Point mutants of a helical minibinder against a bacterial anti-sigma factor antagonist

The target was an anti-sigma factor antagonist from Bacteria, and the binder was a 66-residue minibinder.

Target sequence: MRIVTREKDGVVILDLQGKLMGGPDAEVFKATIHKLLEAGRKKVVVNLHDIDWINSTGMGILISGYTTMRRSGGDLRLLNVSDKIQSILYVTKLNMIFKCYGDENEAVESFETP

Starting binder sequence: SNSSDEEIDKLEKYFMEIMDIYMELQEEMNKGDKKDKEKVKKLVKKLKKLQKKFSNFIKEFLKKLS

Structure prediction before any mutation:
Amino acid sequence: MRIVTREKDGVVILDLQGKLMGGPDAEVFKATIHKLLEAGRKKVVVNLHDIDWINSTGMGILISGYTTMRRSGGDLRLLNVSDKIQSILYVTKLNMIFKCYGDENEAVESFETP
Amino acid sequence: SNSSDEEIDKLEKYFMEIMDIYMELQEEMNKGDKKDKEKVKKLVKKLKKLQKKFSNFIKEFLKKLS
């Protein structure tokens, strides 16, 4: 799993690529989240356009990043969730945690409306 | 925090349990007319019960983050 970091209008966008499965992926993502918080960045969008698979540990990684941001007064939102992953979110009720967007501008603008 | 890690572990456990039941249900449904209808009924009931339990856990989890 690879992460490319972008910024748009004060929002950090994390482009994830590959699979989100745990192990090394957890350490890379966790380190990225902590770096953002150290830099005062509290508005995060995780772009899943290029993620083709997530297991239970990978979902835990996303929840951990969400929790870390929320406890710091920020938030973590999802962008470009595939139909398969969206179905998994609905079946597991994790759609109650994650706000999902299909358009990058909408995801970014979502941080301006409480 | 250590309490946050414990809550994440519980969320992962709920996710895995629901996905296990959901995948078993999908495998049985893929049998078409050969599916065991009583097994389907039991899996659906088990899935709904676990989804309700997890929904309640998620609500409490989110309250703690506000």

The structures were modelled, and whether a mutation strengthened, weakened or preserved binding was likewise judged by computation, not by measurement.

The first mutant carried F15→M, in helix 1 of the binder. In the starting design, F15 lay against S56, M59, I88, T92 and L94 of the target. Carrying F15→M, the binder was predicted to attach to the target far less firmly, so the starting design remained the current lead. M15 kept only M59 and L94. Methionine is nonpolar too, but it lacks the flat aromatic ring, which probably accounts for the lost contacts.

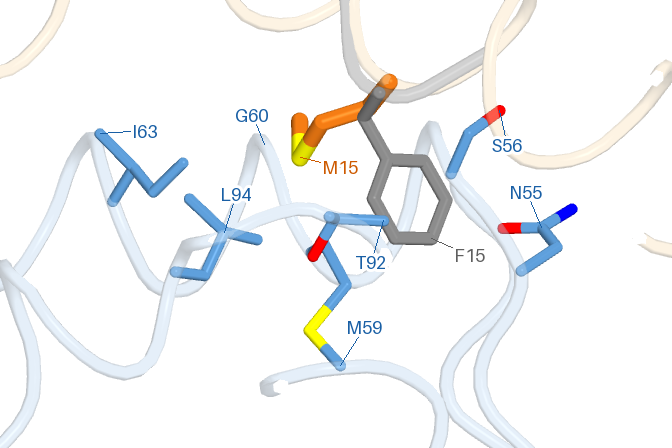
Close-up of F15→M, with the old side chain in gray, the new one in orange and target residues N55, S56, M59, G60, I63, T92 and L94 in blue. Each close-up shows one of several predicted models, with close polar atoms joined by dashes; a bond that most other predictions lack is treated as absent in the text.

The second mutant carried M19→K, one helical turn further along helix 1. M19 touched the target's I88 and T92. The predicted affinity of the M19→K variant for the target decreased sharply, and the mutation was dropped. K19 made only marginal contact with the same two residues. A likely reason is that a charged side chain gains little beside the greasy I88, whereas methionine suits it.

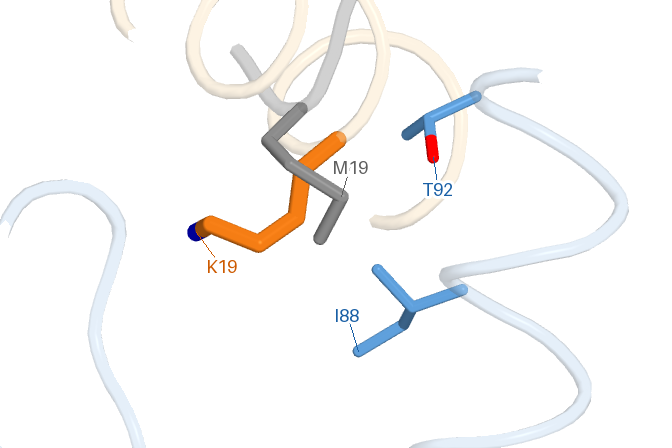
Close-up of M19→K with target residues I88 and T92.

The third mutant carried S55→A, in helix 2. S55 rested on the target's M96, with no hydrogen bond to the target. Within the binder, the S55→A change was predicted to leave affinity for the target about the same, and the current lead was retained. A55 still met M96, and the binder's F61 gained a contact with the target's I63. The serine hydroxyl had no modelled partner on the target, so its removal probably cost little.

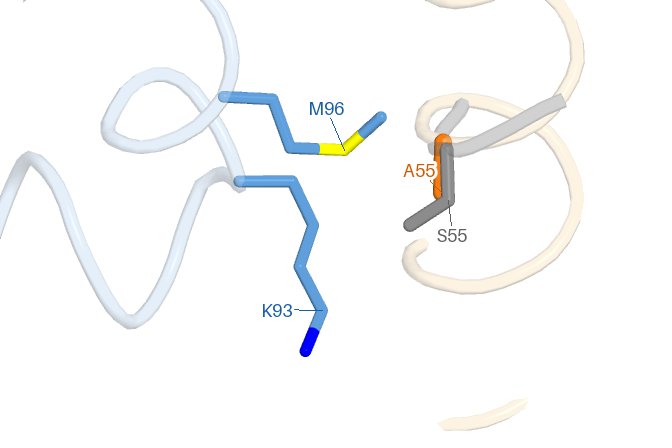
Close-up of S55→A with target residues K93 and M96.

The fourth mutant carried S4→L, near the start of helix 1, where S4 came only marginally close to T67 and R71 of the target. Carrying S4→L, the binder was predicted to attach with roughly equal firmness, and the mutation was not kept. L4 now lay against T67, as did the binder's L65, but the binder's F61 lost its contact with the target's I97. The gains and the loss may have offset one another.

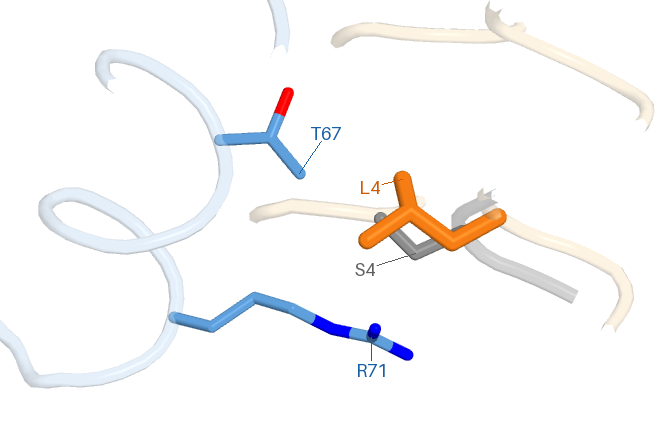
Close-up of S4→L with target residues T67 and R71.

The fifth mutant carried M16→D, in helix 1 beside F15. M16 had only a slight contact with the target's S56. The predicted affinity of the M16→D variant for the target increased, and this mutant became the current lead. D16 formed a hydrogen bond with S56. The binder's E12 also reached S56, F61 reached I63 and L65 reached T67. An acidic side chain is a natural partner for a serine hydroxyl, which methionine cannot hydrogen-bond in the same way; this is the probable source of the gain.

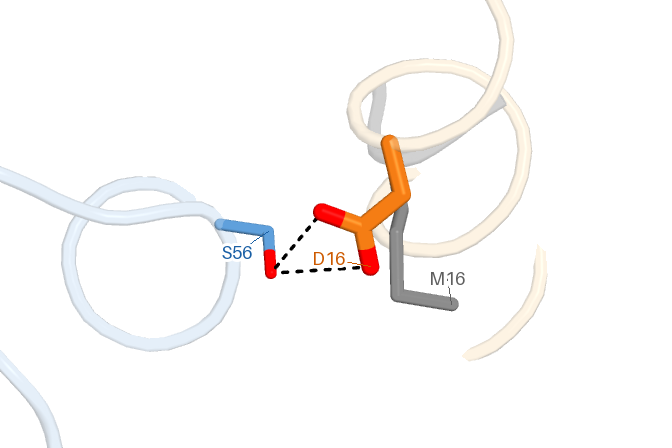
Close-up of M16→D with target residue S56.

The sixth mutant added L65→K to the new lead, near the end of helix 2. L65 touched the target's Y66, T67, R70 and R71. Within the binder, the L65→K change was predicted to decrease affinity for the target severely, and it was discarded. K65 retained only T67. Lysine and the two arginines all carry positive charge, so repulsion probably contributed, along with the loss of leucine's nonpolar contacts.

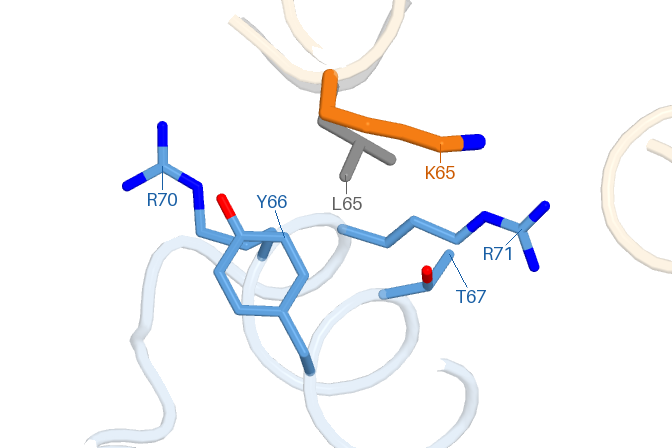
Close-up of L65→K with target residues Y66, T67, R70 and R71.

The seventh mutant returned to position 15 with F15→Q. In the current lead, F15 met the target's N55, S56, M59, I88, T92 and L94. Carrying F15→Q, the binder was predicted to attach less firmly, and the lead stood. Q15 still touched S56, M59, T92 and L94, but not N55 or I88, and the binder's E12 lost S56. Glutamine is polar and has no ring, so it is probably a poorer match for this largely nonpolar surface.

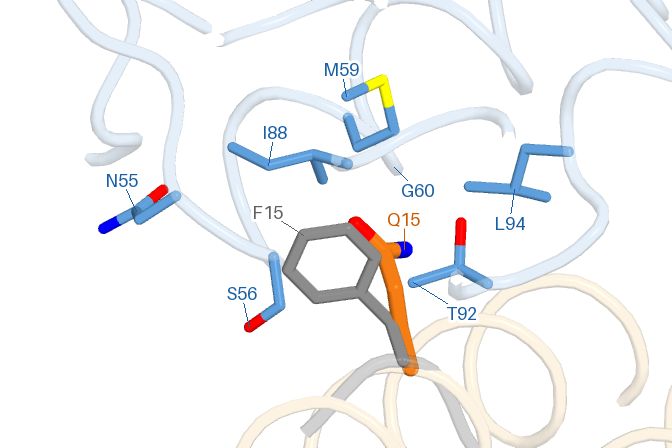
Close-up of F15→Q with target residues N55, S56, M59, G60, I88, T92 and L94.

The eighth mutant carried I58→K, in helix 2, where I58 lay against K93, M96 and I97 of the target. The predicted affinity of the I58→K variant for the target fell steeply, and the mutation was rejected. The K58 side chain gained hydrogen bonds to the backbone of T92 and K93, but lost M96 and I97. Among the binder's other residues, S55 lost M96, F61 lost I97, and L62 exchanged Y66 for I97. The new hydrogen bonds apparently did not repay the lost nonpolar contact, and the target's own K93 is an unfavorable neighbor for a second lysine.

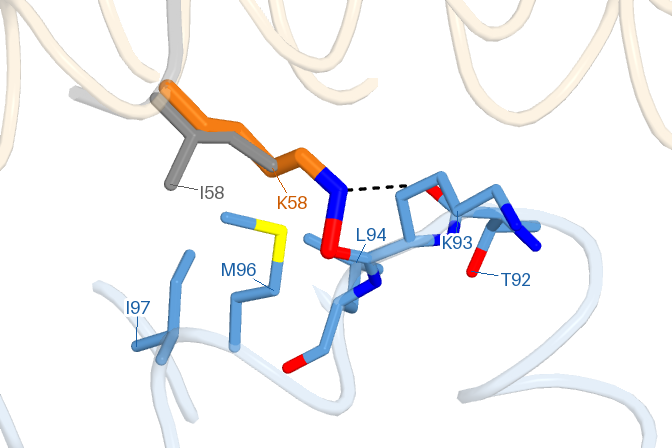
Close-up of I58→K with target residues T92, K93, L94, M96 and I97.

The ninth mutant carried E12→K, in helix 1, reversing the charge of a residue that touched the target's S56 and G60. Within the binder, the E12→K change was predicted not to alter affinity for the target appreciably, and E12 was kept. K12 held both contacts and added T57. None of these target residues is charged, which may be why the sign of the charge mattered little.

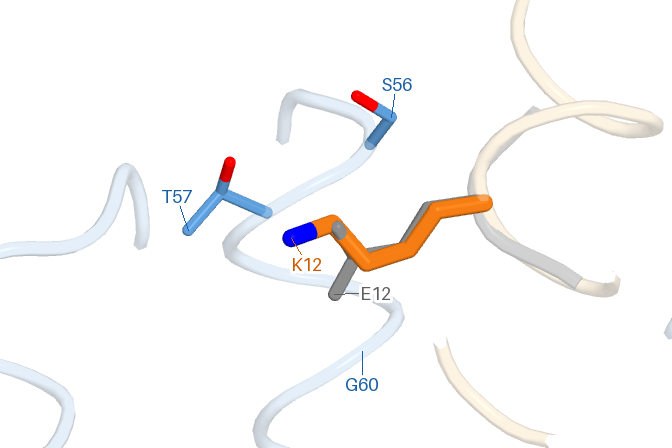
Close-up of E12→K with target residues S56, T57 and G60.

The tenth mutant carried S55→K, at the helix 2 position tested earlier with alanine. S55 again touched only the target's M96. Carrying S55→K, the binder was predicted to attach with about equal firmness, and the current lead was unchanged. K55 still met M96. Lysine's long hydrocarbon portion can lie against a methionine, which may explain why the added charge was tolerated.

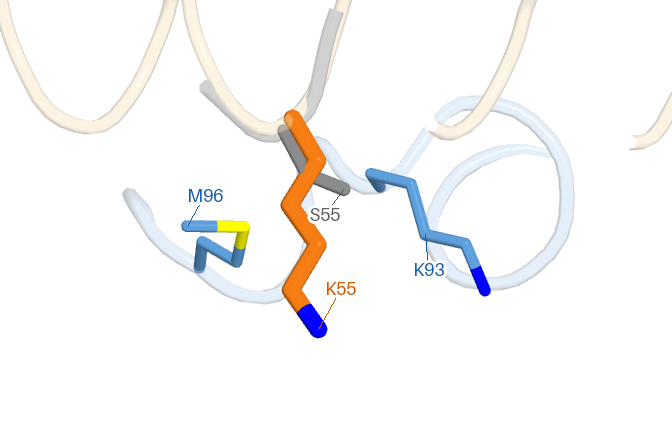
Close-up of S55→K with target residues K93 and M96.

The eleventh mutant carried M19→Q, in helix 1, again replacing the methionine that touched the target's I88 and T92. The predicted affinity of the M19→Q variant for the target decreased, and M19 was retained. Q19 only grazed W53 and I88, although the binder's S55 gained a contact with K93. Glutamine is uncharged, so polarity alone appears to be a handicap beside I88.

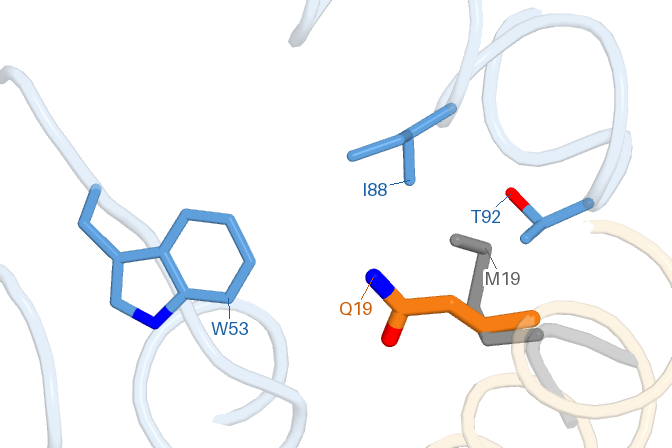
Close-up of M19→Q with target residues W53, I88 and T92.

The twelfth mutant carried L11→R, in helix 1, where L11 sat against the target's I63. Within the binder, the L11→R change was predicted to decrease affinity for the target greatly, and it was not carried forward. R11 still touched I63, but nearby binder residues suffered: S4 lost a hydrogen bond to R71, while I8 and E12 both lost G60. F61 gained T67. A bulky, charged arginine is a poor match for isoleucine and probably disturbed the surrounding contacts.

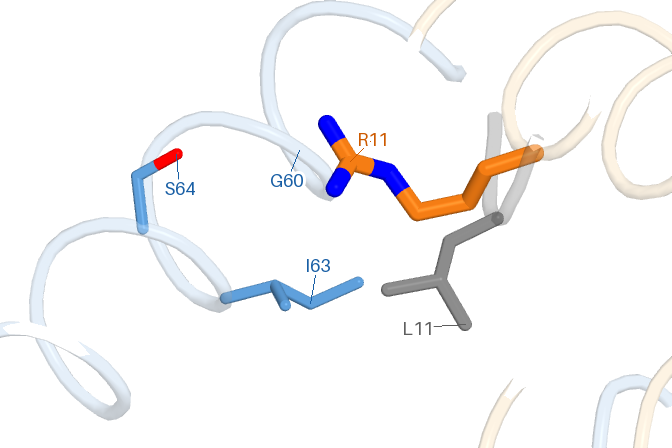
Close-up of L11→R with target residues G60, I63 and S64.

The thirteenth mutant carried F15→Y, which adds a hydroxyl to the ring that touched the target's N55, S56, M59, I88, T92 and L94. Carrying F15→Y, the binder was predicted to attach about as firmly as before, and F15 stayed in the lead. Y15 kept all six contacts, and its side chain gained a hydrogen bond to the backbone of I54. The preserved aromatic ring probably explains the tolerance; the extra bond brought no clear predicted benefit.

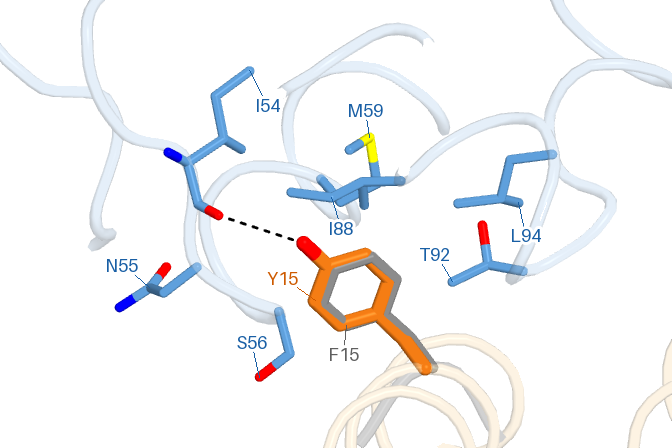
Close-up of F15→Y with target residues I54, N55, S56, M59, I88, T92 and L94.

The fourteenth mutant carried K59→R, in helix 2, where K59 touched the target's M96. The predicted affinity of the K59→R variant for the target was essentially maintained, and the lead kept its lysine. R59 made the same contact. Both side chains are long and positively charged, so the exchange was probably too conservative to matter.

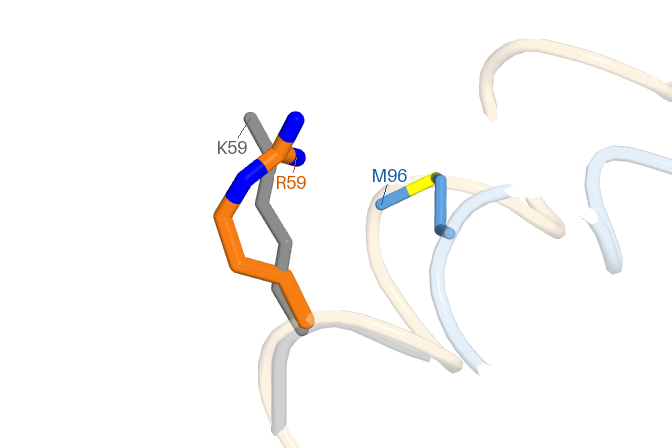
Close-up of K59→R with target residue M96.

The fifteenth mutant carried Y22→W, in helix 1. Y22 lay against the target's V91. Within the binder, the Y22→W change was predicted to leave affinity for the target nearly unaltered, and Y22 was kept. W22 also met V91. Either large aromatic side chain can evidently cover this small nonpolar residue in the model.

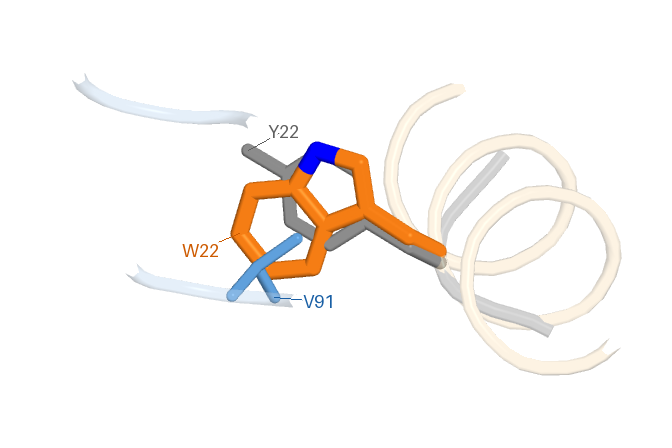
Close-up of Y22→W with target residue V91.

The sixteenth mutant carried F54→M, in helix 2, where F54 touched the target's T92 and L94. Carrying F54→M, the binder was predicted to attach more firmly, and the mutant replaced the current lead. M54 kept L94 and exchanged T92 for K93, while the binder's I58 gained L94. Methionine is slimmer and more flexible than phenylalanine, which may have let both residues share L94, though the contacts alone do not settle the matter.

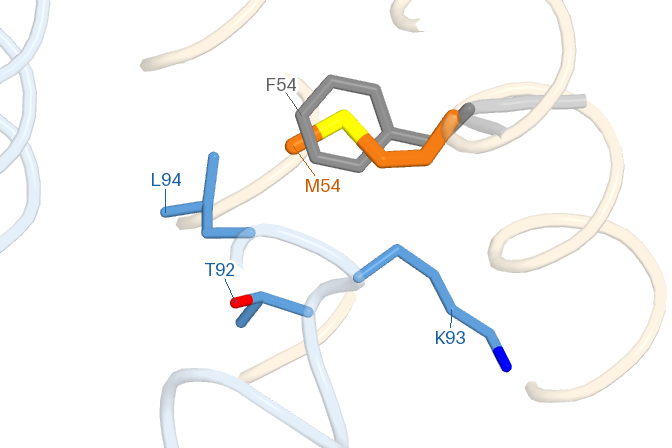
Close-up of F54→M with target residues T92, K93 and L94.

That mutant, carrying M16→D/F54→M, was the best design overall, with a predicted affinity far above that of the starting binder.

Final binder sequence: SNSSDEEIDKLEKYFDEIMDIYMELQEEMNKGDKKDKEKVKKLVKKLKKLQKKMSNFIKEFLKKLS

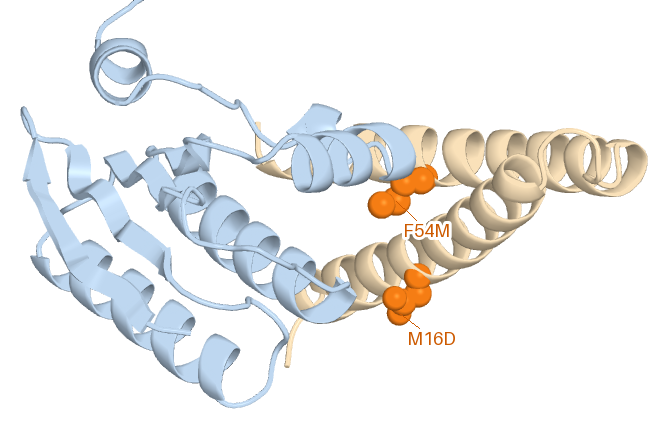
The whole final complex, with the target in pale blue, the binder in pale orange and the side chains that differ from the start as orange spheres.

Taken together, the predictions favor a binder that presents a nonpolar face to this target, with polar groups only where they find a partner. Position 15 carries much of the interface and needs an aromatic ring: tyrosine served about as well as phenylalanine, whereas methionine and glutamine did not. Position 19 favors methionine over lysine or glutamine beside I88 and T92. Leucine at 11, isoleucine at 58 and leucine at 65 should also stay nonpolar, since a positively charged replacement was predicted to be very costly at each; at 65, the target's R70 and R71 make such a charge especially unsuitable. Aspartate at 16 is favored opposite S56, and methionine is preferred to phenylalanine at 54, although the reason there is less certain. Positions 4, 12, 55 and 59 tolerated the changes tried, and 22 accepted tryptophan for tyrosine; smaller or polar residues were not tested there. What to avoid, above all, is placing lysine or arginine against the target's nonpolar patches, even when the new side chain can form hydrogen bonds.